Mutating a nanobody against UPF0235 protein COB72_03540

Our target is the bacterial UPF0235 protein COB72_03540: MASNPQEPILIRIKAVPGASRDAIAGLLGDRLKIRISAAPEDGKANKAICKLLAKALDIKPAQIEIYKGHTNPEKTVKLVGCSLEHISRALDIDAAVIQLEPN

Our starting nanobody, numbered sequentially along the chain, is: QVQLVESGGGVVQPGRSLRLSCAASGFIDSINAMGWYRQAPGKQRELVARIRIYFDSTNYADSVKGRFTISRDNSKNTMYLQMNSLKPEDTAVYYCAADPFSYYSVTAQYWGQGTQVTVSS

Structure prediction before any mutation:
Amino acid sequence: MASNPQEPILIRIKAVPGASRDAIAGLLGDRLKIRISAAPEDGKANKAICKLLAKALDIKPAQIEIYKGHTNPEKTVKLVGCSLEHISRALDIDAAVIQLEPN
Amino acid sequence: QVQLVESGGGVVQPGRSLRLSCAASGFIDSINAMGWYRQAPGKQRELVARIRIYFDSTNYADSVKGRFTISRDNSKNTMYLQMNSLKPEDTAVYYCAADPFSYYSVTAQYWGQGTQVTVSS
Repeated sequence: MASNPQEPILIRIKAVPGASRDAIAGLLGDRLKIRISAAPEDGKANKAICKLLAKALDIKPAQIEIYKGHTNPEKTVKLVGCSLEHISRALDIDAAVIQLEPN
Repeated sequence: QVQLVESGGGVVQPGRSLRLSCAASGFIDSINAMGWYRQAPGKQRELVARIRIYFDSTNYADSVKGRFTISRDNSKNTMYLQMNSLKPEDTAVYYCAADPFSYYSVTAQYWGQGTQVTVSS
């Protein structure tokens, strides 16, 4: 068992412009690159990021939120109620890239 | 329930091209991956190409890399397989497949009925 489902998990991401659709584009260093078509205007891109990740992880929208970087393309998302194994498999990323919330 | 309908198969000469189409209908919001499989007579079905709906990633069998391209039209819920430089060993029934889980690459939950591709002189 990789993690307690009640412990928050953090994923560092990089939001980049998308062409015609939102998509998870793999790792760029220690950040998961995410293509977002929505304008970077307050709230729209962040909601699109969380919606995309929720669909890819097969989780409820309430289980994911922006943790840091609300107005920055370099962001951290927080997930609750997910195991590290599930996240690693669904997003096709090494568990070592995934962080637990320190406090 | 998801339904998949393939089209575009046929008989072609070696070196020619074909484009397969797969139209998806039904409860397609539950689908996280789609792909093409093929089965030649007397052989086991094998993965040809796979696309994950919420990712920029695609996977190809080594035997088709550089010759086949999988793509998807988001507006039509249609997946395509562009098959260039066809060889006799590409002869098979080609199946469209879809799956609710992106991490199951060797099998799928939903299947089409298949379309025949024959490459011969």

Every structure and every change in binding here is a computational prediction, and none is confirmed by measurement.

We begin with R52→N, in the binder's CDR2, and under this variant interaction with the target is predicted to be strongly disfavoured. In the starting design, the arginine forms a salt bridge with target D92. With asparagine, the binder cannot be placed on the target with confidence, plausibly because a short, neutral amide has neither the reach nor the charge for that pairing. The starting design remains our reference, meaning the best design so far, on which each trial is built and against which it is judged.

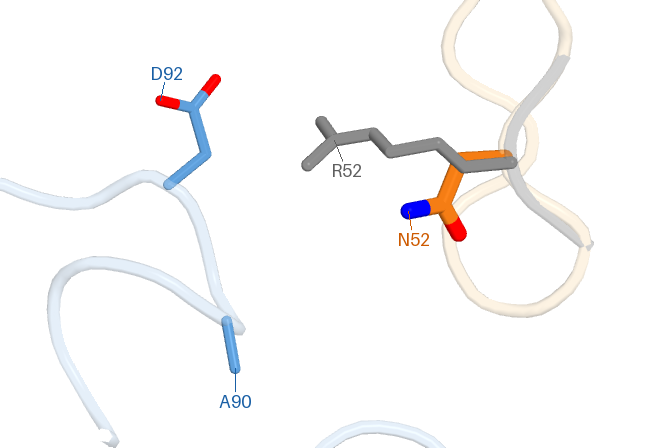
R52→N laid onto the reference pose near target A90 and D92, with the old side chain gray, the new one orange and target residues blue. The close-ups each come from a single predicted structure, whose polar contacts are dashed; the discussion ignores those that don't recur across predictions.

Trial 2 combines R52→K, I53→F and F55→Y in CDR2. Swapped into the reference, they severely impair predicted binding. Beforehand, binder R52 pairs with target D92, binder I53 and F55 hydrogen bond through their backbones to target R21, and the F55 ring rests against target I24, A56 and L91. Afterwards there is no reliable pose to inspect. Lysine keeps the charge and the other mutations add bulk, but we cannot tell which does the damage.

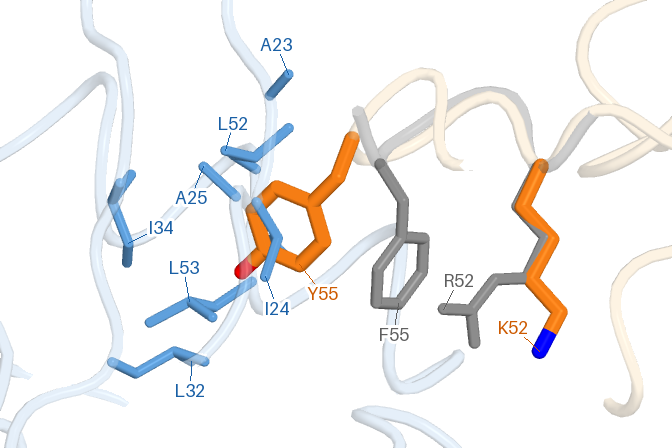
F55→Y and R52→K overlaid on the reference pose, with target residues including A23, I24, A25 and L52.

Trial 3 takes F55→Y alone, and where it is made, the binder's predicted affinity falls steeply. Phenylalanine sits among the nonpolar side chains of target I24, A56 and L91, while the tyrosine variant finds no convincing placement. The only difference is a hydroxyl, so the likely problem is forcing a polar group into a greasy patch. This mutation could account for the previous result by itself, though that does not clear its companions.

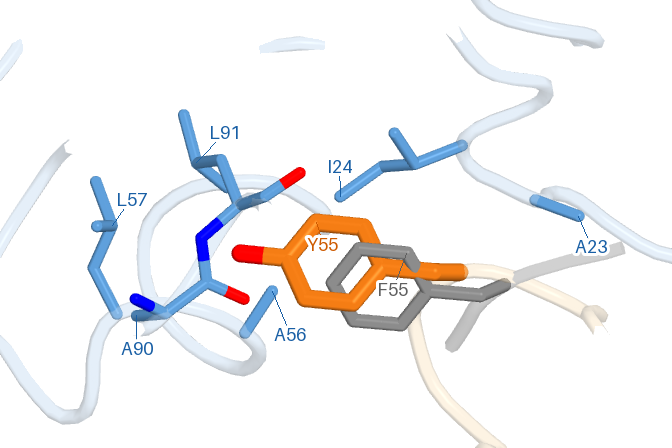
F55→Y on the reference pose, among target I24, A56, L57 and L91.

Trial 4 moves to CDR3 with Y103→L, under which the modelled interaction is heavily disfavoured. The tyrosine lies against R89 and A90 on a target helix, and with leucine the binding arrangement becomes uncertain. A flat ring can cover a helix surface in a way that a shorter, branched side chain may not, so hydrophobicity alone seems insufficient here.

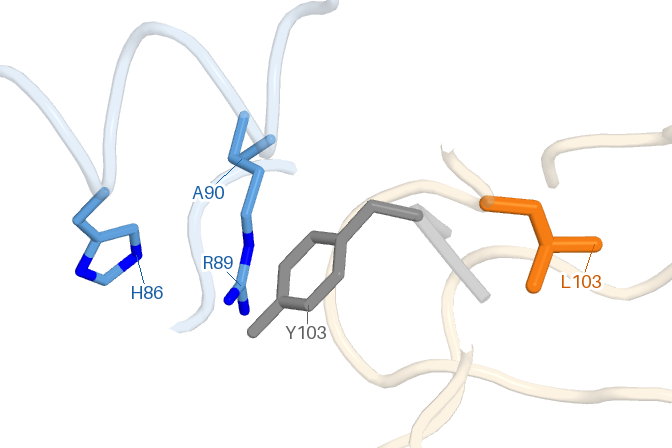
Y103→L beside target H86, R89 and A90.

Trial 5 puts Y54→R into the reference's CDR2, and the change is expected to impair binding badly. The tyrosine shares a main-chain hydrogen bond with target I24 and leans on target L52, K55 and A56. The arginine variant yields no trustworthy complex. In principle it could keep the backbone bond, so I suspect the side chain, which gives up an aromatic surface and brings positive charge close to target K55.

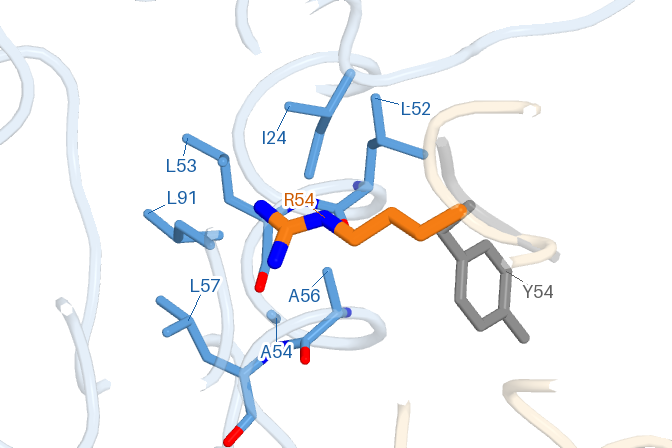
Y54→R overlaid on the reference pose, near target I24, L52 and A56.

In trial 6 we have Y103→F in CDR3, and computed affinity drops sharply. Phenylalanine retains the ring that meets target R89 and A90, yet the binder no longer settles into a dependable pose. That points to a role for the tyrosine hydroxyl, although the reference's contacts do not show what it would be.

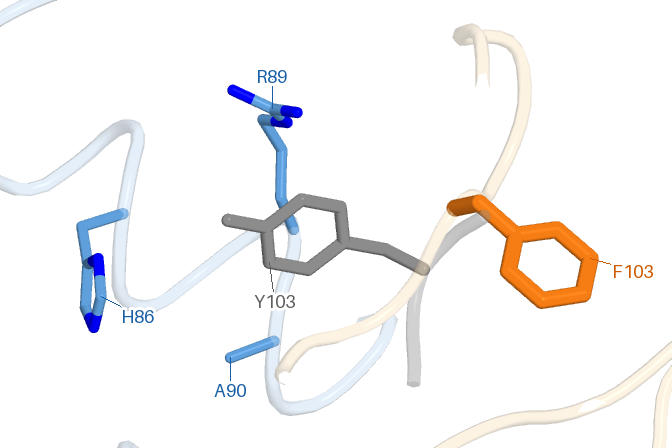
Y103→F with target H86, R89 and A90.

Trial 7 is N32→Q, in CDR1, and under this variant interaction is predicted to be favoured. Asparagine only grazes target K55 and A56, whereas glutamine forms a hydrogen bond to the backbone of target K55. The amide is the same, but it sits one methylene farther out, which appears to be the reach it needs. We carry Q32 forward in the new reference.

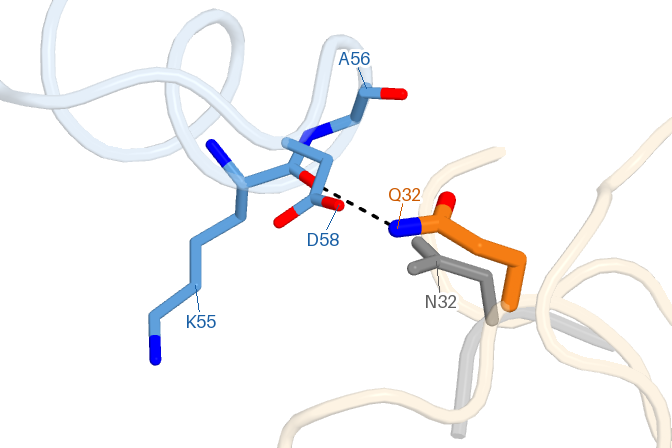
N32→Q next to target K55, A56 and D58.

Trial 8 brings together D29→Y in CDR1 with I53→A and D56→H in CDR2. In the reference, this set greatly weakens predicted binding. Binder D29 has no lasting contact, and binder I53 bonds through its backbone to target R21. Binder D56 has a main-chain bond with target I24, touches target A25 and forms a salt bridge with target R35. The variant cannot be positioned reliably. Losing the acid opposite that arginine is a reasonable suspect, but the trial does not isolate it.

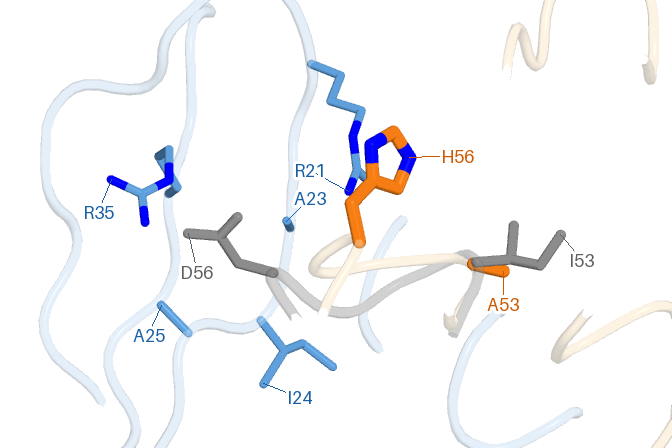
D56→H and I53→A on the reference pose, with target R21, I24, A25 and R35.

Trial 9 makes F55→A in CDR2, and the binder's expected affinity plunges. In this reference, the phenylalanine presses against target I24 and L91 while its backbone bonds to target R21. With alanine, no clear binding mode emerges. A methyl group probably leaves most of that nonpolar patch uncovered, so the position seems to need bulk as well as greasiness.

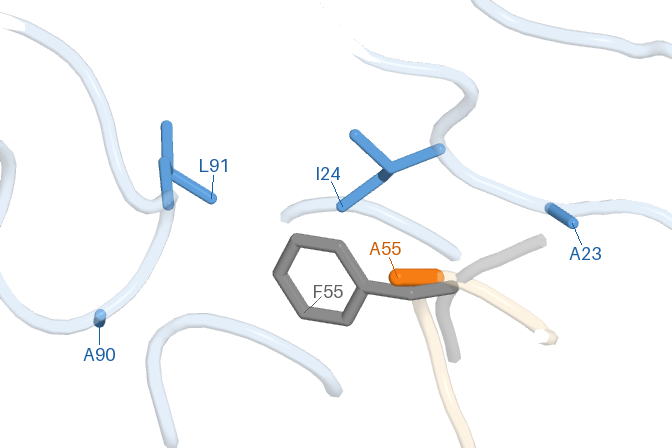
F55→A laid onto the reference pose, near target A23, I24, A90 and L91.

Trial 10 joins D56→N in CDR2 to S102→K and Y103→F in CDR3, and the computed interaction is strongly disfavoured. In the reference, binder D56 pairs with target R35, binder S102 hydrogen bonds to the backbone of target A90, and binder Y103 lies along target R89. The variant has no credible pose. It removes an acid and adds a base near target arginines, which could be costly, but Y103→F has already fared badly alone, so we cannot blame the charges.

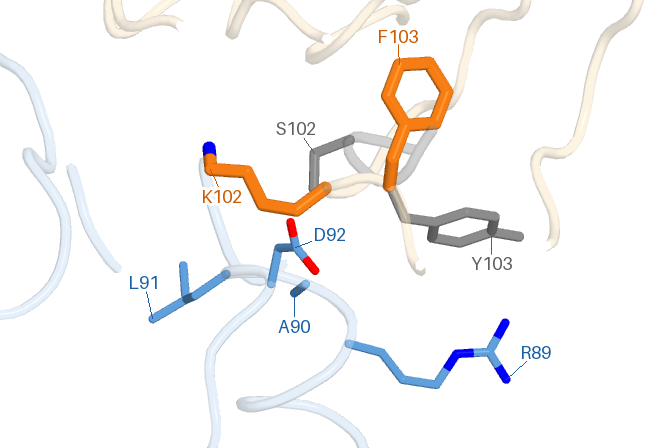
S102→K and Y103→F beside target R89, A90, L91 and D92.

Trial 11 has S30→R and Q32→N in CDR1, plus Y104→D in CDR3. Swapped into the reference, they impair modelled binding. Binder positions 30 and 104 make no consistent contact before or after. At binder position 32, the hydrogen bond to the backbone of target K55 gives way to a glancing touch. Undoing the gain of trial 7 is the simplest explanation, though the other mutations may contribute.

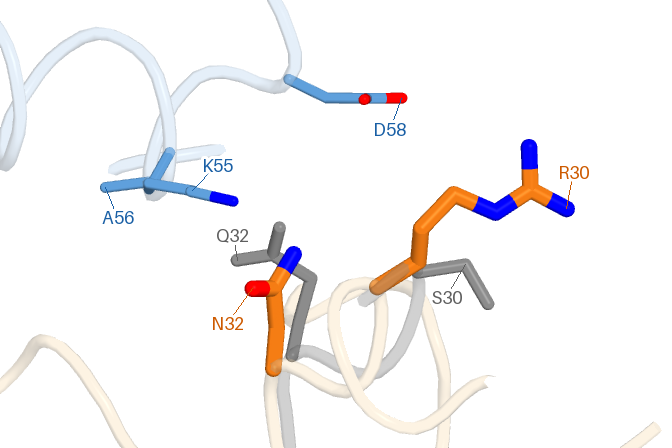
Q32→N and S30→R with target K55, A56 and D58.

Trial 12 makes S102→P, S105→D and A108→P, all in CDR3, and predicted affinity climbs. Binder position 102 trades its hydrogen bond to the backbone of target A90 for proline packing against target D58 and A90. Binder position 105, previously unengaged, now forms a salt bridge with target R89, while position 108 has no steady contact either way.

Other contacts shift too. Binder Y103 gains a hydrogen bond and packing with target H86, and binder R52 gives up its salt bridge with target D92 for a hydrogen bond to the backbone of target A90. The new charge pair may help, and the prolines may stiffen the loop in a useful shape, but the credit belongs to the set. All three mutations enter the reference.

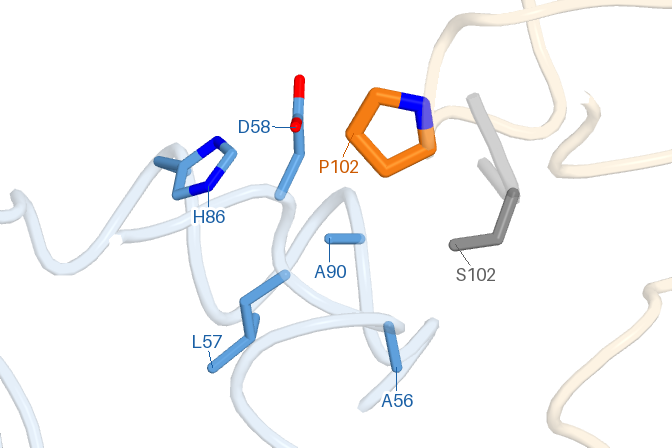
S102→P, with the old binder laid onto the new pose, near target D58, H86 and A90.

Trial 13 is Q32→T in CDR1, under which interaction is expected to be disfavoured. Glutamine hydrogen bonds to the backbone of target K55, and threonine merely brushes that residue. Threonine and asparagine can both form hydrogen bonds, but both are shorter than glutamine, which supports the idea that reach matters here. Q32 stays.

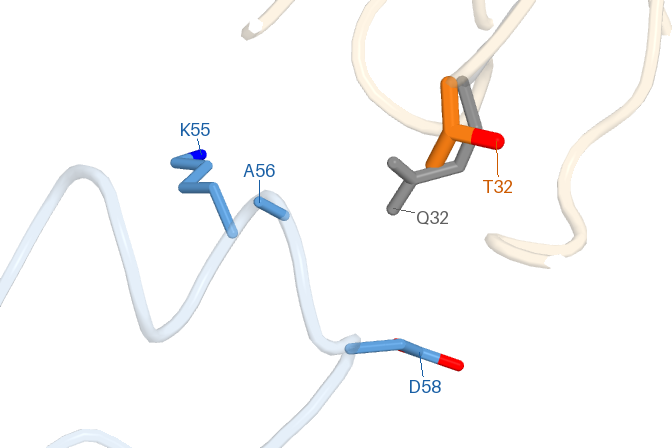
Q32→T beside target K55, A56 and D58.

Trial 14 swaps Y103→V into CDR3, and the change severely impairs computed binding. The tyrosine now hydrogen bonds to target H86 and spreads over target H86, R89 and A90. With valine, the binder's placement is unresolved. A small, branched side chain cannot supply that bond and presumably covers much less of the helix.

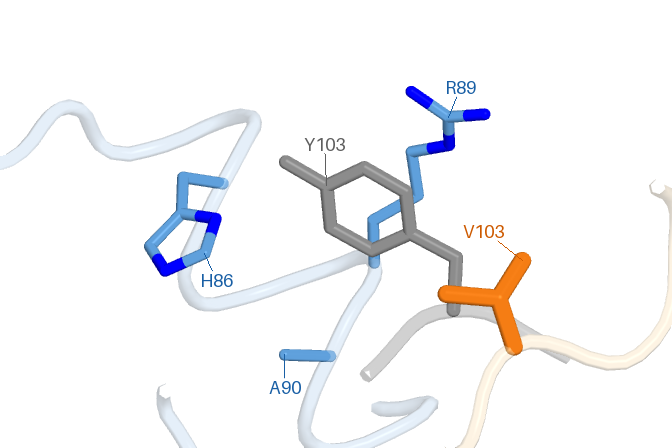
Y103→V overlaid on the reference pose, against target H86, R89 and A90.

Trial 15 makes Y103→W at the same position, and modelled affinity tumbles. The tyrosine's bond to target H86 and its fit along target R89 and A90 give way to an uncertain pose. Tryptophan is aromatic and can donate a hydrogen bond, but it is larger and its donor points elsewhere. Taken with leucine, phenylalanine and valine, this suggests a need for tyrosine's particular shape and hydroxyl.

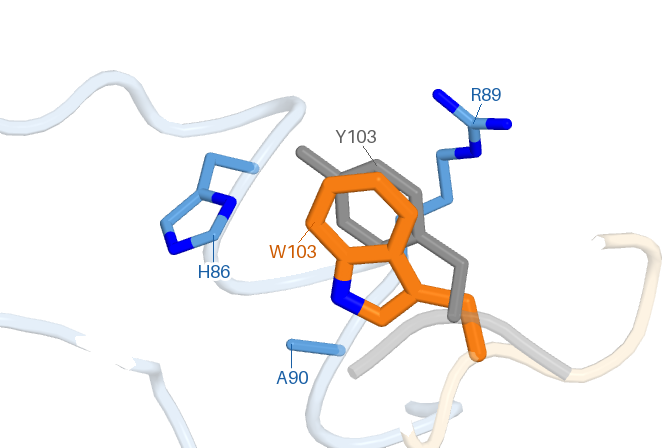
Y103→W on the reference pose, with target H86, R89 and A90.

Trial 16 is F55→L in CDR2, and under this variant the predicted interaction is essentially unaffected. Leucine keeps the backbone bond to target R21 and the packing with target I24 and L91, losing only the contact with target A56. Set beside alanine and tyrosine, it suggests that a sizeable, wholly nonpolar side chain is enough, aromatic or not. With no clear gain, the reference keeps F55.

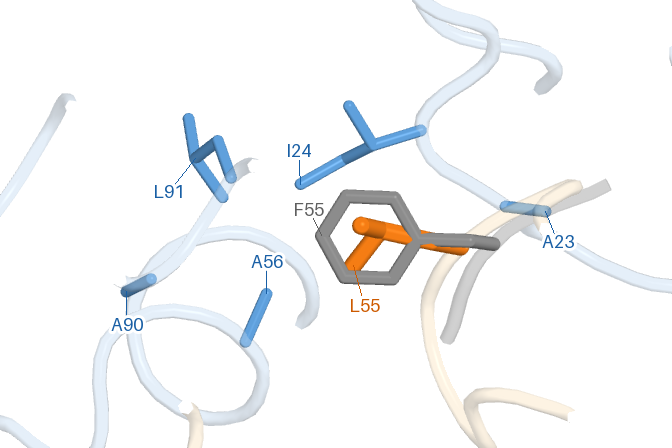
F55→L among target I24, A56, A90 and L91.

Trial 17 introduces R52→Y into CDR2, a change predicted to impair binding greatly. In this reference the arginine hydrogen bonds to the backbone of target A90, and the tyrosine variant has no well-defined position on the target. So arginine seems to matter even without its original salt bridge. Its long, flexible, charged side chain may reach this part of the target in a way that neither a rigid ring nor a short amide can.

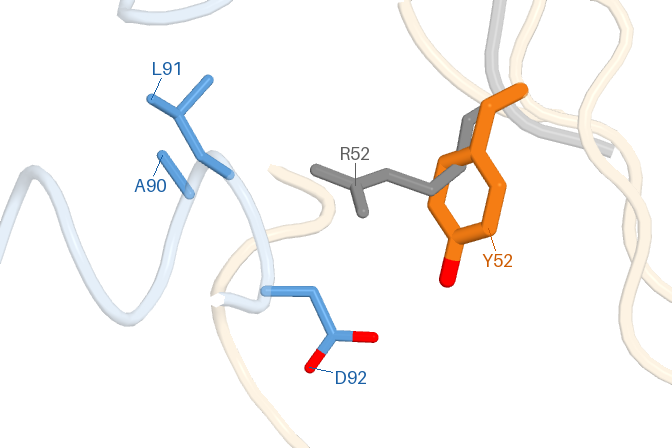
R52→Y laid onto the reference pose, near target A90, L91 and D92.

In trial 18, where Y104→N is made in CDR3, expected affinity falls a long way. This tyrosine has no steady contact at the time of trial 11, but in the present reference it rests against target D92. With asparagine, the complex cannot be modelled with confidence. The small polar side chain may lose that packing or alter the loop's shape.

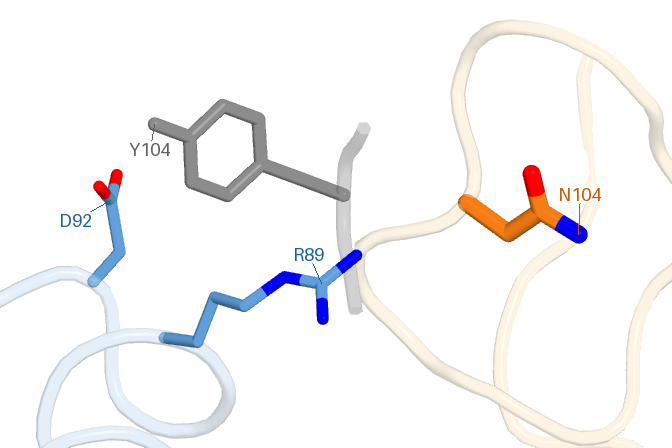
Y104→N overlaid on the reference pose, beside target R89 and D92.

Trial 19 is Y104→P at the same position, and under it the computed interaction is favoured. Proline rests against target D92 as tyrosine does, while binder P102 loses its contact with target A90, so the contacts do not explain the gain. One reading is that proline restrains the backbone in a suitable shape, making up for the missing ring as asparagine cannot. P104 is carried forward.

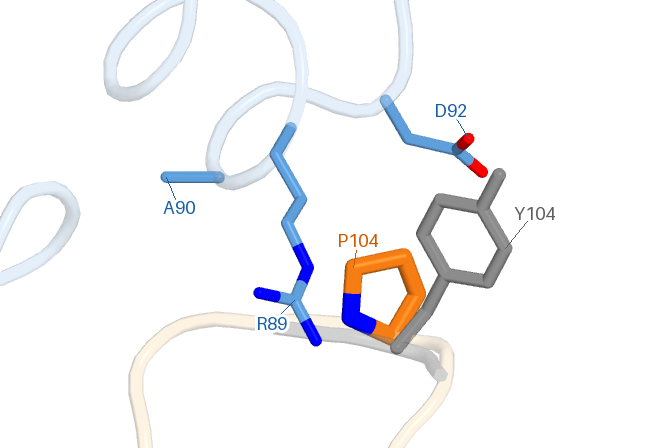
Y104→P with target R89, A90 and D92.

That gives us the best design of the run: QVQLVESGGGVVQPGRSLRLSCAASGFIDSIQAMGWYRQAPGKQRELVARIRIYFDSTNYADSVKGRFTISRDNSKNTMYLQMNSLKPEDTAVYYCAADPFPYPDVTPQYWGQGTQVTVSS

It carries N32→Q, S102→P, Y104→P, S105→D and A108→P. Its interface is modelled with confidence, and it is predicted to bind far better than the starting nanobody.

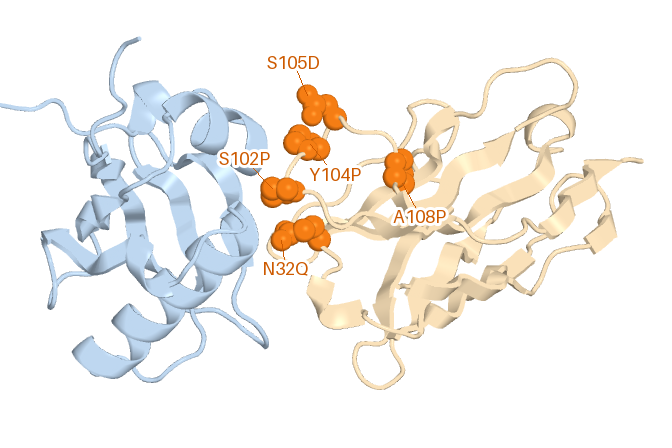
The whole final complex, with the target pale blue, the binder pale orange and the side chains that differ from the start as orange spheres.

So what does this target want from a binder? In CDR2, the predictions favour keeping the starting residues. The binder's backbone from I53 to D56 hydrogen bonds to target R21 and I24. Around those bonds, they favour arginine at binder position 52, tyrosine at 54 against the target helix bearing L52, K55 and A56, and phenylalanine or leucine at 55 against target I24 and L91. Aspartate at binder position 56 suits target R35, although it is only ever changed alongside other residues.

In CDR1, the predictions favour glutamine at 32, long enough to reach the backbone of target K55. In CDR3, they favour tyrosine at 103 against target H86, R89 and A90, with proline next door at 104. Binder P102, D105 and P108 are supported as a group, with the aspartate facing target R89.

They argue against shorter side chains at binder position 32, asparagine or tyrosine at 52, arginine at 54, a tiny or hydroxyl-bearing side chain at 55, every replacement tried at 103, and asparagine at 104. The predicted gains come from leaving CDR2 and Y103 in place, extending the reach of CDR1, and adjusting the loop around that tyrosine.